# Substitutions in a minibinder against NrfJ

The target is the bacterial protein NrfJ.

Target sequence: MMAKLVKLAAVATLALGMSSAWAQGVVHEGTVVDTMNGGGYTYVQIKEADSTFWAAGPEAEVKKGDKVAVVEQMWMNQFTSKTLNRTFDKLLFVGKIEKK

Starting binder sequence: SSIVEKVLRLASELDDEKFAISFGILGGEIFRDLMSIPQSKIGEAKKILSKILSIIFNKIKDKNIVRQQFEMLKEIVSGRPELVKVVEEALKSV

Folding the sequences together gives this model.
Amino acid sequence: MMAKLVKLAAVATLALGMSSAWAQGVVHEGTVVDTMNGGGYTYVQIKEADSTFWAAGPEAEVKKGDKVAVVEQMWMNQFTSKTLNRTFDKLLFVGKIEKK
Amino acid sequence: SSIVEKVLRLASELDDEKFAISFGILGGEIFRDLMSIPQSKIGEAKKILSKILSIIFNKIKDKNIVRQQFEMLKEIVSGRPELVKVVEEALKSV
Repeated sequence: MMAKLVKLAAVATLALGMSSAWAQGVVHEGTVVDTMNGGGYTYVQIKEADSTFWAAGPEAEVKKGDKVAVVEQMWMNQFTSKTLNRTFDKLLFVGKIEKK
Repeated sequence: SSIVEKVLRLASELDDEKFAISFGILGGEIFRDLMSIPQSKIGEAKKILSKILSIIFNKIKDKNIVRQQFEMLKEIVSGRPELVKVVEEALKSV
């Protein structure tokens, strides 16, 4: 039963042409190296093994040094936040910033 | 549909910056709800998508952000050519 359900989900994904990161549940894990709040969102700079990137999601209590996980929703290029008075060259929108 | 109502409420409650982030976060819900509509009801799916595209276009001032959100929606619906065409037509105006 469980193996059939997993196979059916995989077949449905392929049959529907689903290739986007958030359709596949891409998870990023890393350490917070910077953080700020603005407009009801938390922005965090996350260091992964081989990269560092900014993510924005619903407000969360995080600080520099925390280990976090985020689920990718959408990459945005050249996002200007008037609230933060800042332009992000690349910013990941995430559904949740989860402290580990 | 409940997706269109949620997007409309966000557009009415949030400024364009907050709306852009909130809508970008909705990607998983949008994907799930659109793809739950069977191919036999493709006309309904086209209407929902067209309404969402219109709300995004009218709400977000920075059209570079609009274009990127439309490109994401095109990827979301890439398995259904009829929906891809709806997004491609909307992109002509961005």

Every structure and outcome here comes from computation, not from laboratory measurement.

Design 1. Ile25Met changes a residue in the binder's second helix that rests against target Val94. The substitution is predicted to boost binding over the start, and this design becomes the running best. Methionine keeps that contact and also reaches target Tyr41, Gly57 and Pro58, while the backbone of binder Gly27 gains a hydrogen bond to target Gln73. A longer, flexible chain probably fills this patch better.

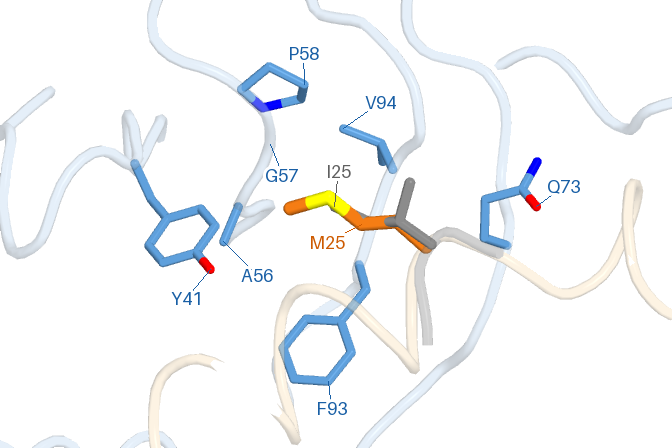
Ile25Met, with the old side chain gray, the new one orange, and target residues including Tyr41, Pro58 and Val94 blue. Only one of the repeated predictions is pictured each time, with dashes for its possible hydrogen bonds; the discussion ignores those that don't recur across predictions.

Design 2. Glu17Asp shortens a second-helix residue that hydrogen-bonds to target Ser81 and Thr83 and to the backbone of Lys82 and Thr83. The design is predicted to bind far worse and is dropped. Aspartate contacts only target Lys82, apparently lacking the reach for the rest of that loop. A salt bridge gained between binder Asp16 and the same lysine does not compensate.

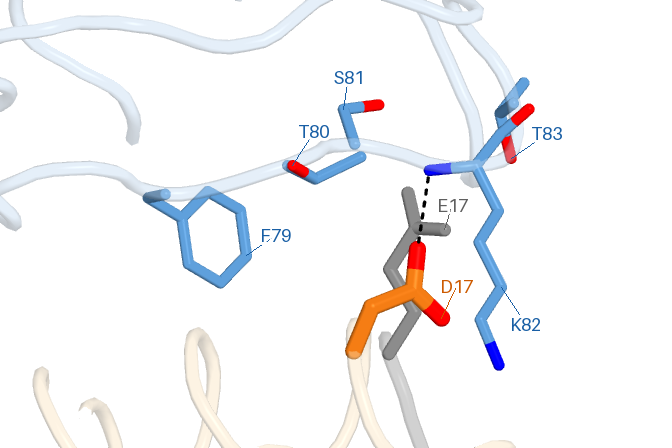
Glu17Asp beside target Ser81, Lys82 and Thr83.

Design 3. Met25Gln alters the contact with target Tyr41, Gly57, Pro58 and Val94, while Met72Tyr, in the fourth helix, alters one with target Trp22 and Met74. Together they are expected to hurt greatly, and neither is kept. Tyrosine retains both partners. Glutamine touches Pro58 and bonds to the Val94 backbone, but the binder's backbone loses hydrogen bonds to target Tyr41 and Gln73. A polar amide may suit this patch poorly, though either substitution could be responsible.

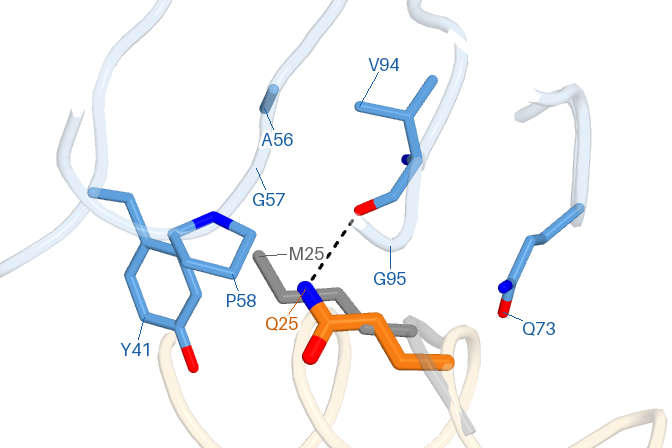
Met25Gln among target Tyr41, Pro58 and Val94.

Design 4. Ser22Met replaces a small second-helix residue that hydrogen-bonds to target Tyr41. It is predicted to weaken binding sharply, so serine stays. Methionine lies against Tyr41 and bonds to it through the backbone, but the binder shifts, losing contacts with target Gln73 and Ala23. The extra bulk probably displaces the helix.

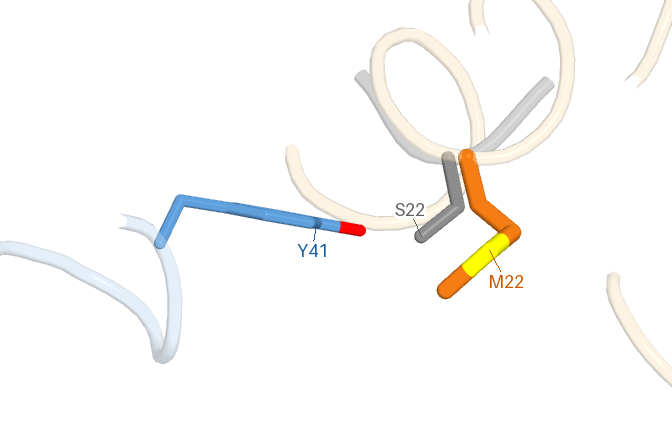
Ser22Met next to target Tyr41.

Design 5. Met25Leu changes the residue lying on the target patch around Pro58, and Gly28Glu changes a second-helix glycine whose backbone bonds to target Gln73. The pair is predicted to diminish binding greatly and is discarded. The binder cannot be placed reliably, so contacts offer no explanation and neither substitution can be singled out.

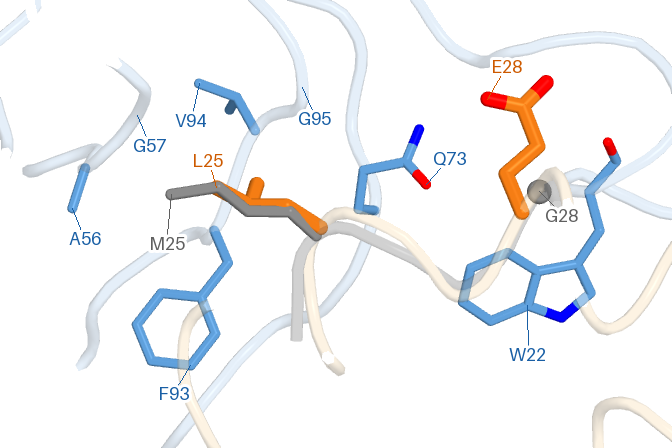
Met25Leu and Gly28Glu, laid onto the earlier pose, near target Trp22, Gln73 and Val94.

Design 6. Gly28Trp changes only that glycine, with its backbone bond to target Gln73. Predicted binding is far weaker, and glycine remains. No dependable arrangement of the complex emerges. Plausibly the helix runs too close to the target here to admit a large ring.

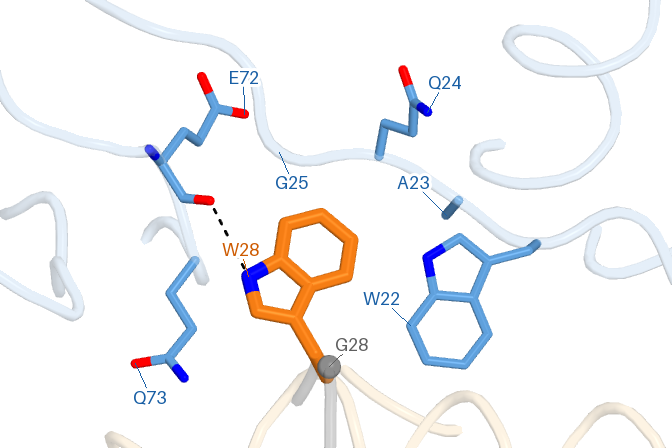
Gly28Trp with target Trp22, Ala23 and Gln73.

Design 7. Ile21Met replaces a second-helix residue nestled against target Tyr41, Phe79 and Phe93. Alongside it, Gln68Leu replaces a fourth-helix residue that touches target Met76 and Asn77 and bonds to the latter's backbone. This design is predicted to bind much more weakly and is set aside. Its placement is uncertain. A poorer fit among the aromatic rings or the loss of the hydrogen-bonding amide could each contribute.

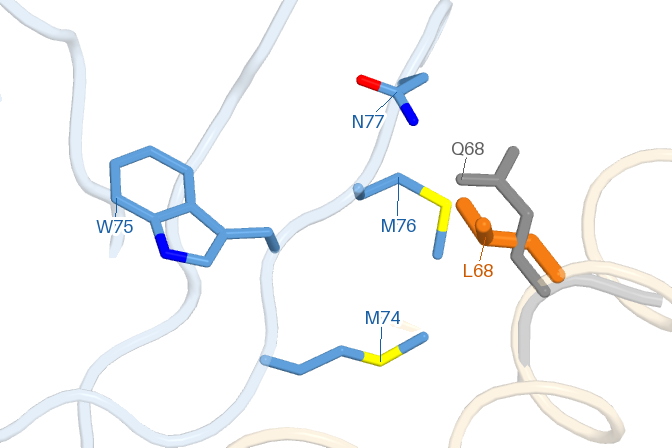
Gln68Leu, laid onto the earlier pose, beside target Met76 and Asn77.

Design 8. Gln69His and Glu75Asp both fall in the fourth helix, where the glutamine leans on target Met74 and the glutamate only grazes target Trp22. The pair is predicted to strengthen binding, and both join Ile25Met in the running best. Histidine keeps the Met74 contact, while aspartate gains a hydrogen bond to Trp22. The shorter acid may be better placed to accept a bond from the indole NH, although histidine could share the credit.

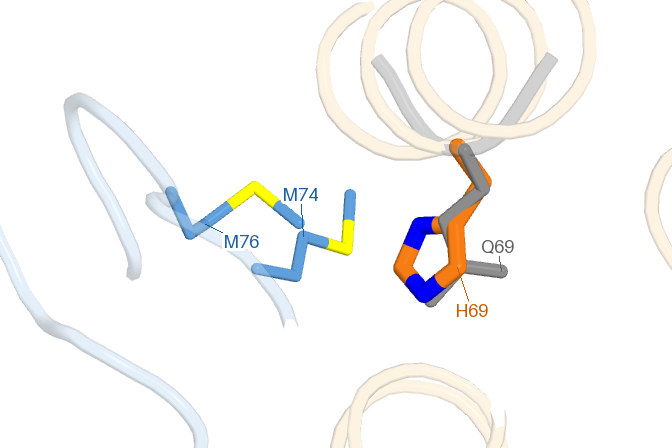
Gln69His beside target Met74 and Met76.

Design 9. Gly24Asn adds a side chain where the second helix skims target Gln73, Met74 and Phe93, and Met25Gln replaces its neighbor, which now rests on target Tyr41, Gly57 and Pro58. The combination is expected to hurt badly and is not kept. No trustworthy contacts are available to explain it. Both designs containing Gln25 fare poorly, which casts suspicion on it, but neither tests it alone.

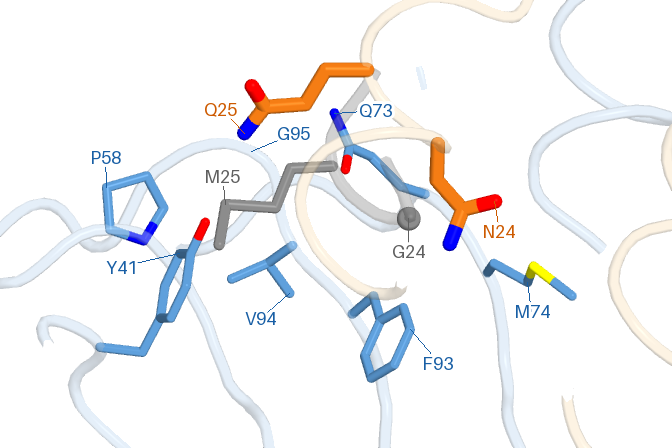
Gly24Asn and Met25Gln near target Tyr41, Pro58, Gln73 and Phe93.

Design 10. Ala20Arg replaces a second-helix residue in light contact with target Phe79 and Phe93. Alanine is retained, as arginine is predicted to diminish binding steeply. The binder's position is unresolved, but a long, charged chain is probably hard to accommodate beside these nonpolar rings.

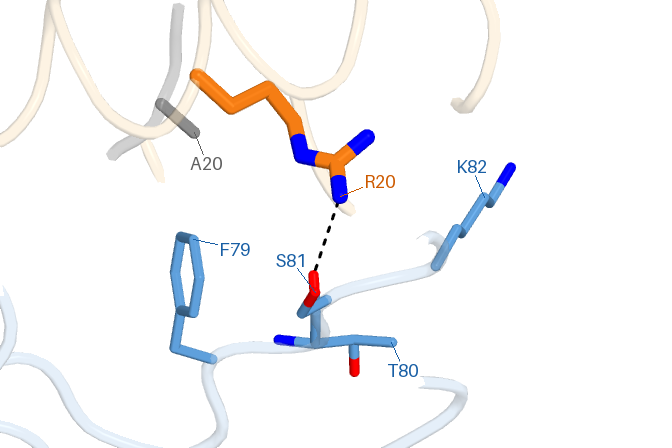
Ala20Arg near target Phe79, Ser81 and Lys82.

Design 11. Leu53Ile changes a third-helix residue with no consistent target contact, and Asp75Glu lengthens the acid bonded to target Trp22. The design is predicted to bind much worse, leaving the running best unchanged. Ile53 also makes no lasting contact, and glutamate touches Trp22 without the hydrogen bond. That suggests the bond matters, though isoleucine might also disturb the binder's own packing.

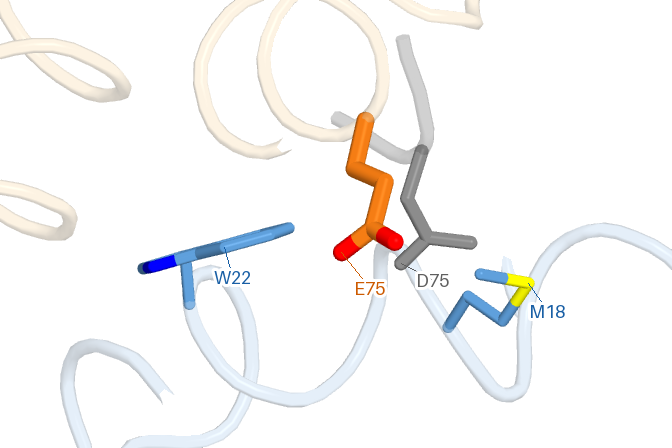
Asp75Glu with target Met18 and Trp22.

Design 12. Gly27Phe puts a ring on a second-helix residue whose backbone bonds to target Gln73. It is predicted to weaken binding greatly and is dropped. Phenylalanine meets target Met74 instead, and binder Asp75 loses its bond to target Trp22. The ring seems to gain its nonpolar contact at the cost of well-placed polar ones.

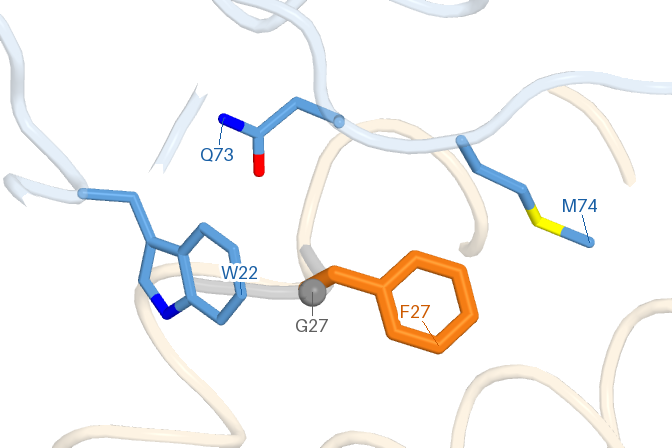
Gly27Phe among target Trp22, Gln73 and Met74.

Design 13. Asp75Ser removes the charge from the hydrogen-bond partner of target Trp22. Predicted binding is about the same, and the running best keeps aspartate. Serine also bonds to Trp22, suggesting that a short side chain with an oxygen matters more here than a negative charge.

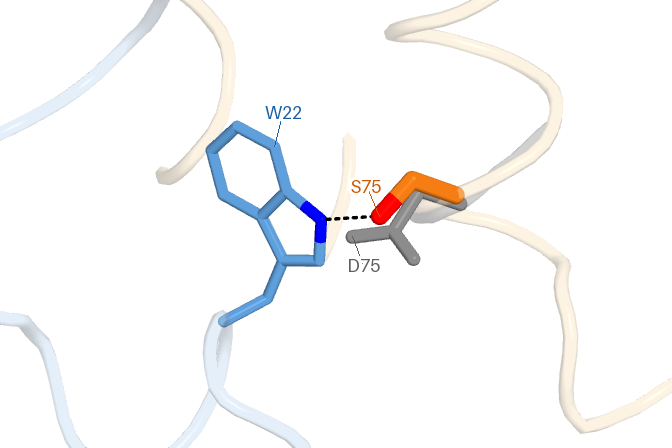
Asp75Ser beside target Trp22.

Design 14. Ile76Leu changes a fourth-helix residue resting on target Trp22, and Ser78Leu changes a loop residue with no regular target partner. The pair is expected to make little difference and is not carried forward. Leu76 still meets Trp22, while Leu78 finds no stable contact. Either aliphatic shape apparently serves at position 76.

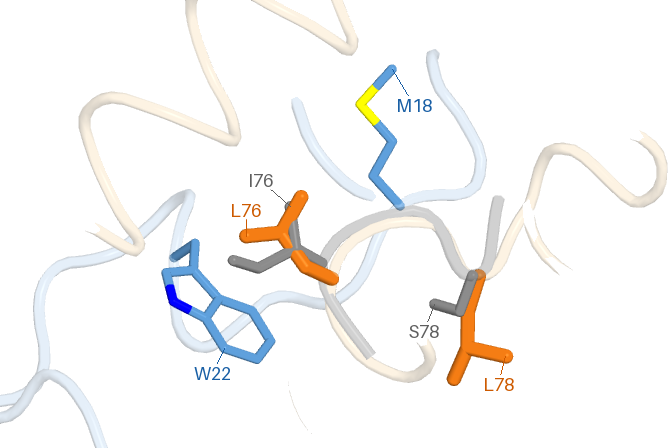
Ile76Leu and Ser78Leu with target Met18 and Trp22.

Design 15. Met25Val shortens the side chain that spans target Tyr41, Gly57 and Pro58. The result is predicted to bind far more weakly, so methionine stays. There is no reliable placement to inspect. Like the starting isoleucine, valine branches close to the backbone and probably cannot match methionine's reach.

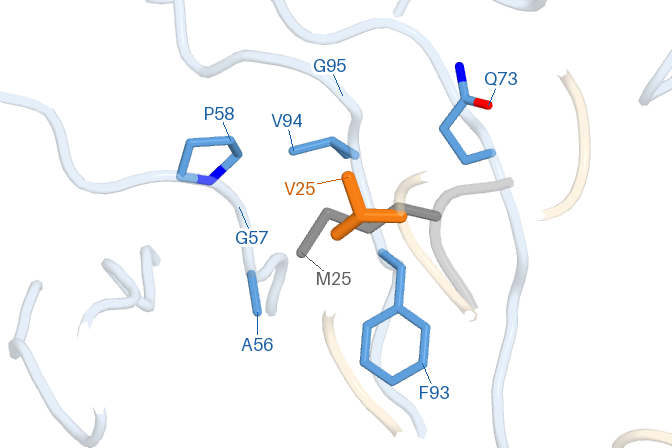
Met25Val near target Gly57, Pro58 and Val94.

Design 16. Ser22Met and Asp75Val replace hydrogen-bond partners of target Tyr41 and Trp22, respectively. They are expected to hurt severely, and both are discarded. Methionine only brushes Tyr41, valine only brushes target Met18, and the backbone bonds to target Gln73 disappear, although binder His69 gains contact with target Met76. Ser22Met is already very costly alone, so valine's share is unclear.

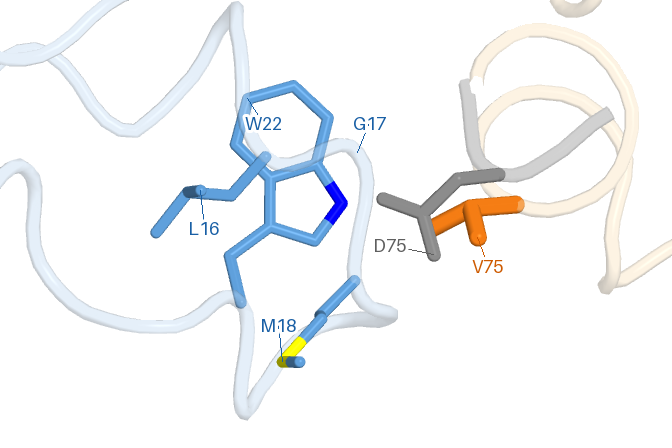
Asp75Val near target Met18 and Trp22.

Design 17. Phe31Ile removes a second-helix ring that lies against target Trp22 and Ala23. This is predicted to diminish binding sharply, and phenylalanine is kept. Isoleucine holds no steady contact, and the binder moves, losing its backbone bonds to target Gln73 and the contact between its Met72 and target Trp22. The ring likely anchors this end of the interface.

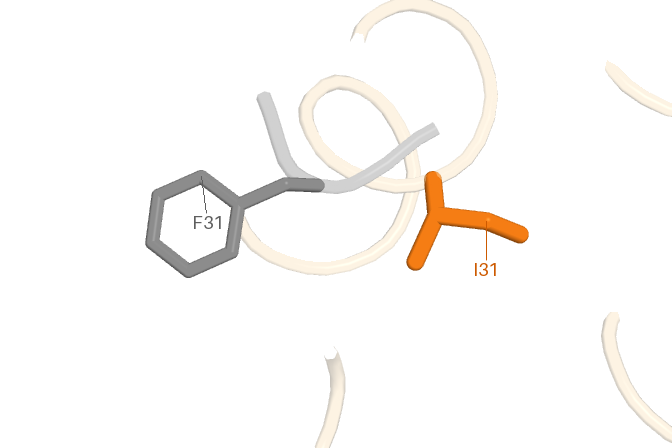
Phe31Ile, with the old binder laid onto the new pose and no target residue close enough to draw.

Design 18. Glu17Asn replaces the acid bonded to the target loop from Ser81 to Thr83, and Gly79Tyr changes a binder loop residue without a consistent partner. The design is predicted to bind far worse and is not adopted. The binder shifts, asparagine loses hold of the loop, and the new tyrosine just grazes target Tyr41. Lost reach at position 17 would agree with Glu17Asp, but the tyrosine may contribute too.

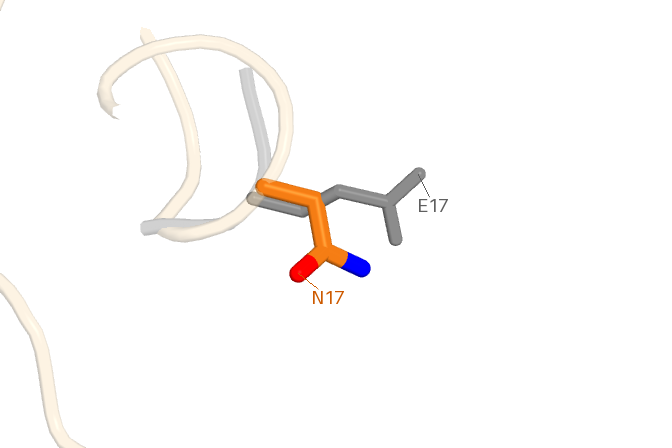
Glu17Asn, with the old binder laid onto the new pose and no target residue within drawing range.

The overall best is design 8, which carries Ile25Met, Gln69His and Glu75Asp. It is predicted to bind far more tightly than the start, with a confidently modelled interface.

Final binder sequence: SSIVEKVLRLASELDDEKFAISFGMLGGEIFRDLMSIPQSKIGEAKKILSKILSIIFNKIKDKNIVRQHFEMLKDIVSGRPELVKVVEEALKSV

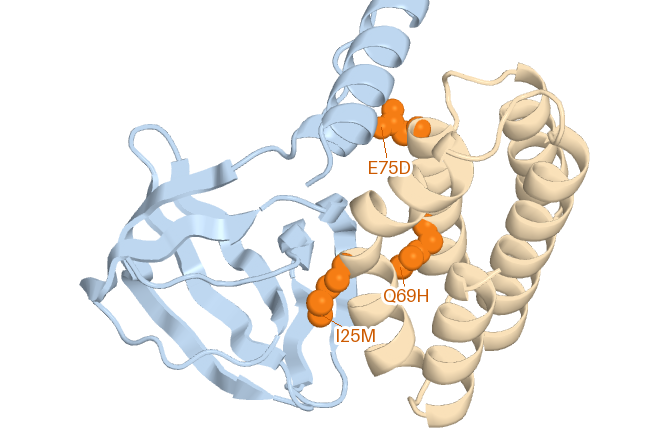
The whole final complex, with the target pale blue, the binder pale orange, and the side chains of Met25, His69 and Asp75 as orange spheres.

Against NrfJ, the predictions favor an interface carried by the binder's second and fourth helices. On the second, they favor glutamate at 17 to reach the target loop from Ser81 to Thr83, a small hydrogen-bonding residue at 22 for target Tyr41, flexible methionine at 25 for the patch around target Pro58, and an aromatic ring at 31 for target Trp22 and Ala23. Binder Ile21 sits among the target's aromatic rings, though it is never tested alone.

On the fourth helix, they favor a short hydrogen-bonding residue at 75, aspartate or serine, and isoleucine or leucine at 76, both facing target Trp22. Binder Ile65, Gln68, His69 and Met72 cover the target strand from Met74 to Phe79, but their individual preferences remain unsettled.

The predictions argue against bulky replacements for binder Ala20, Ser22, Gly27 and Gly28, and against shorter side chains at 17, 25 and 31. The backbone bonds from the two glycines to target Gln73 vanish in several poorly faring designs and appear worth preserving.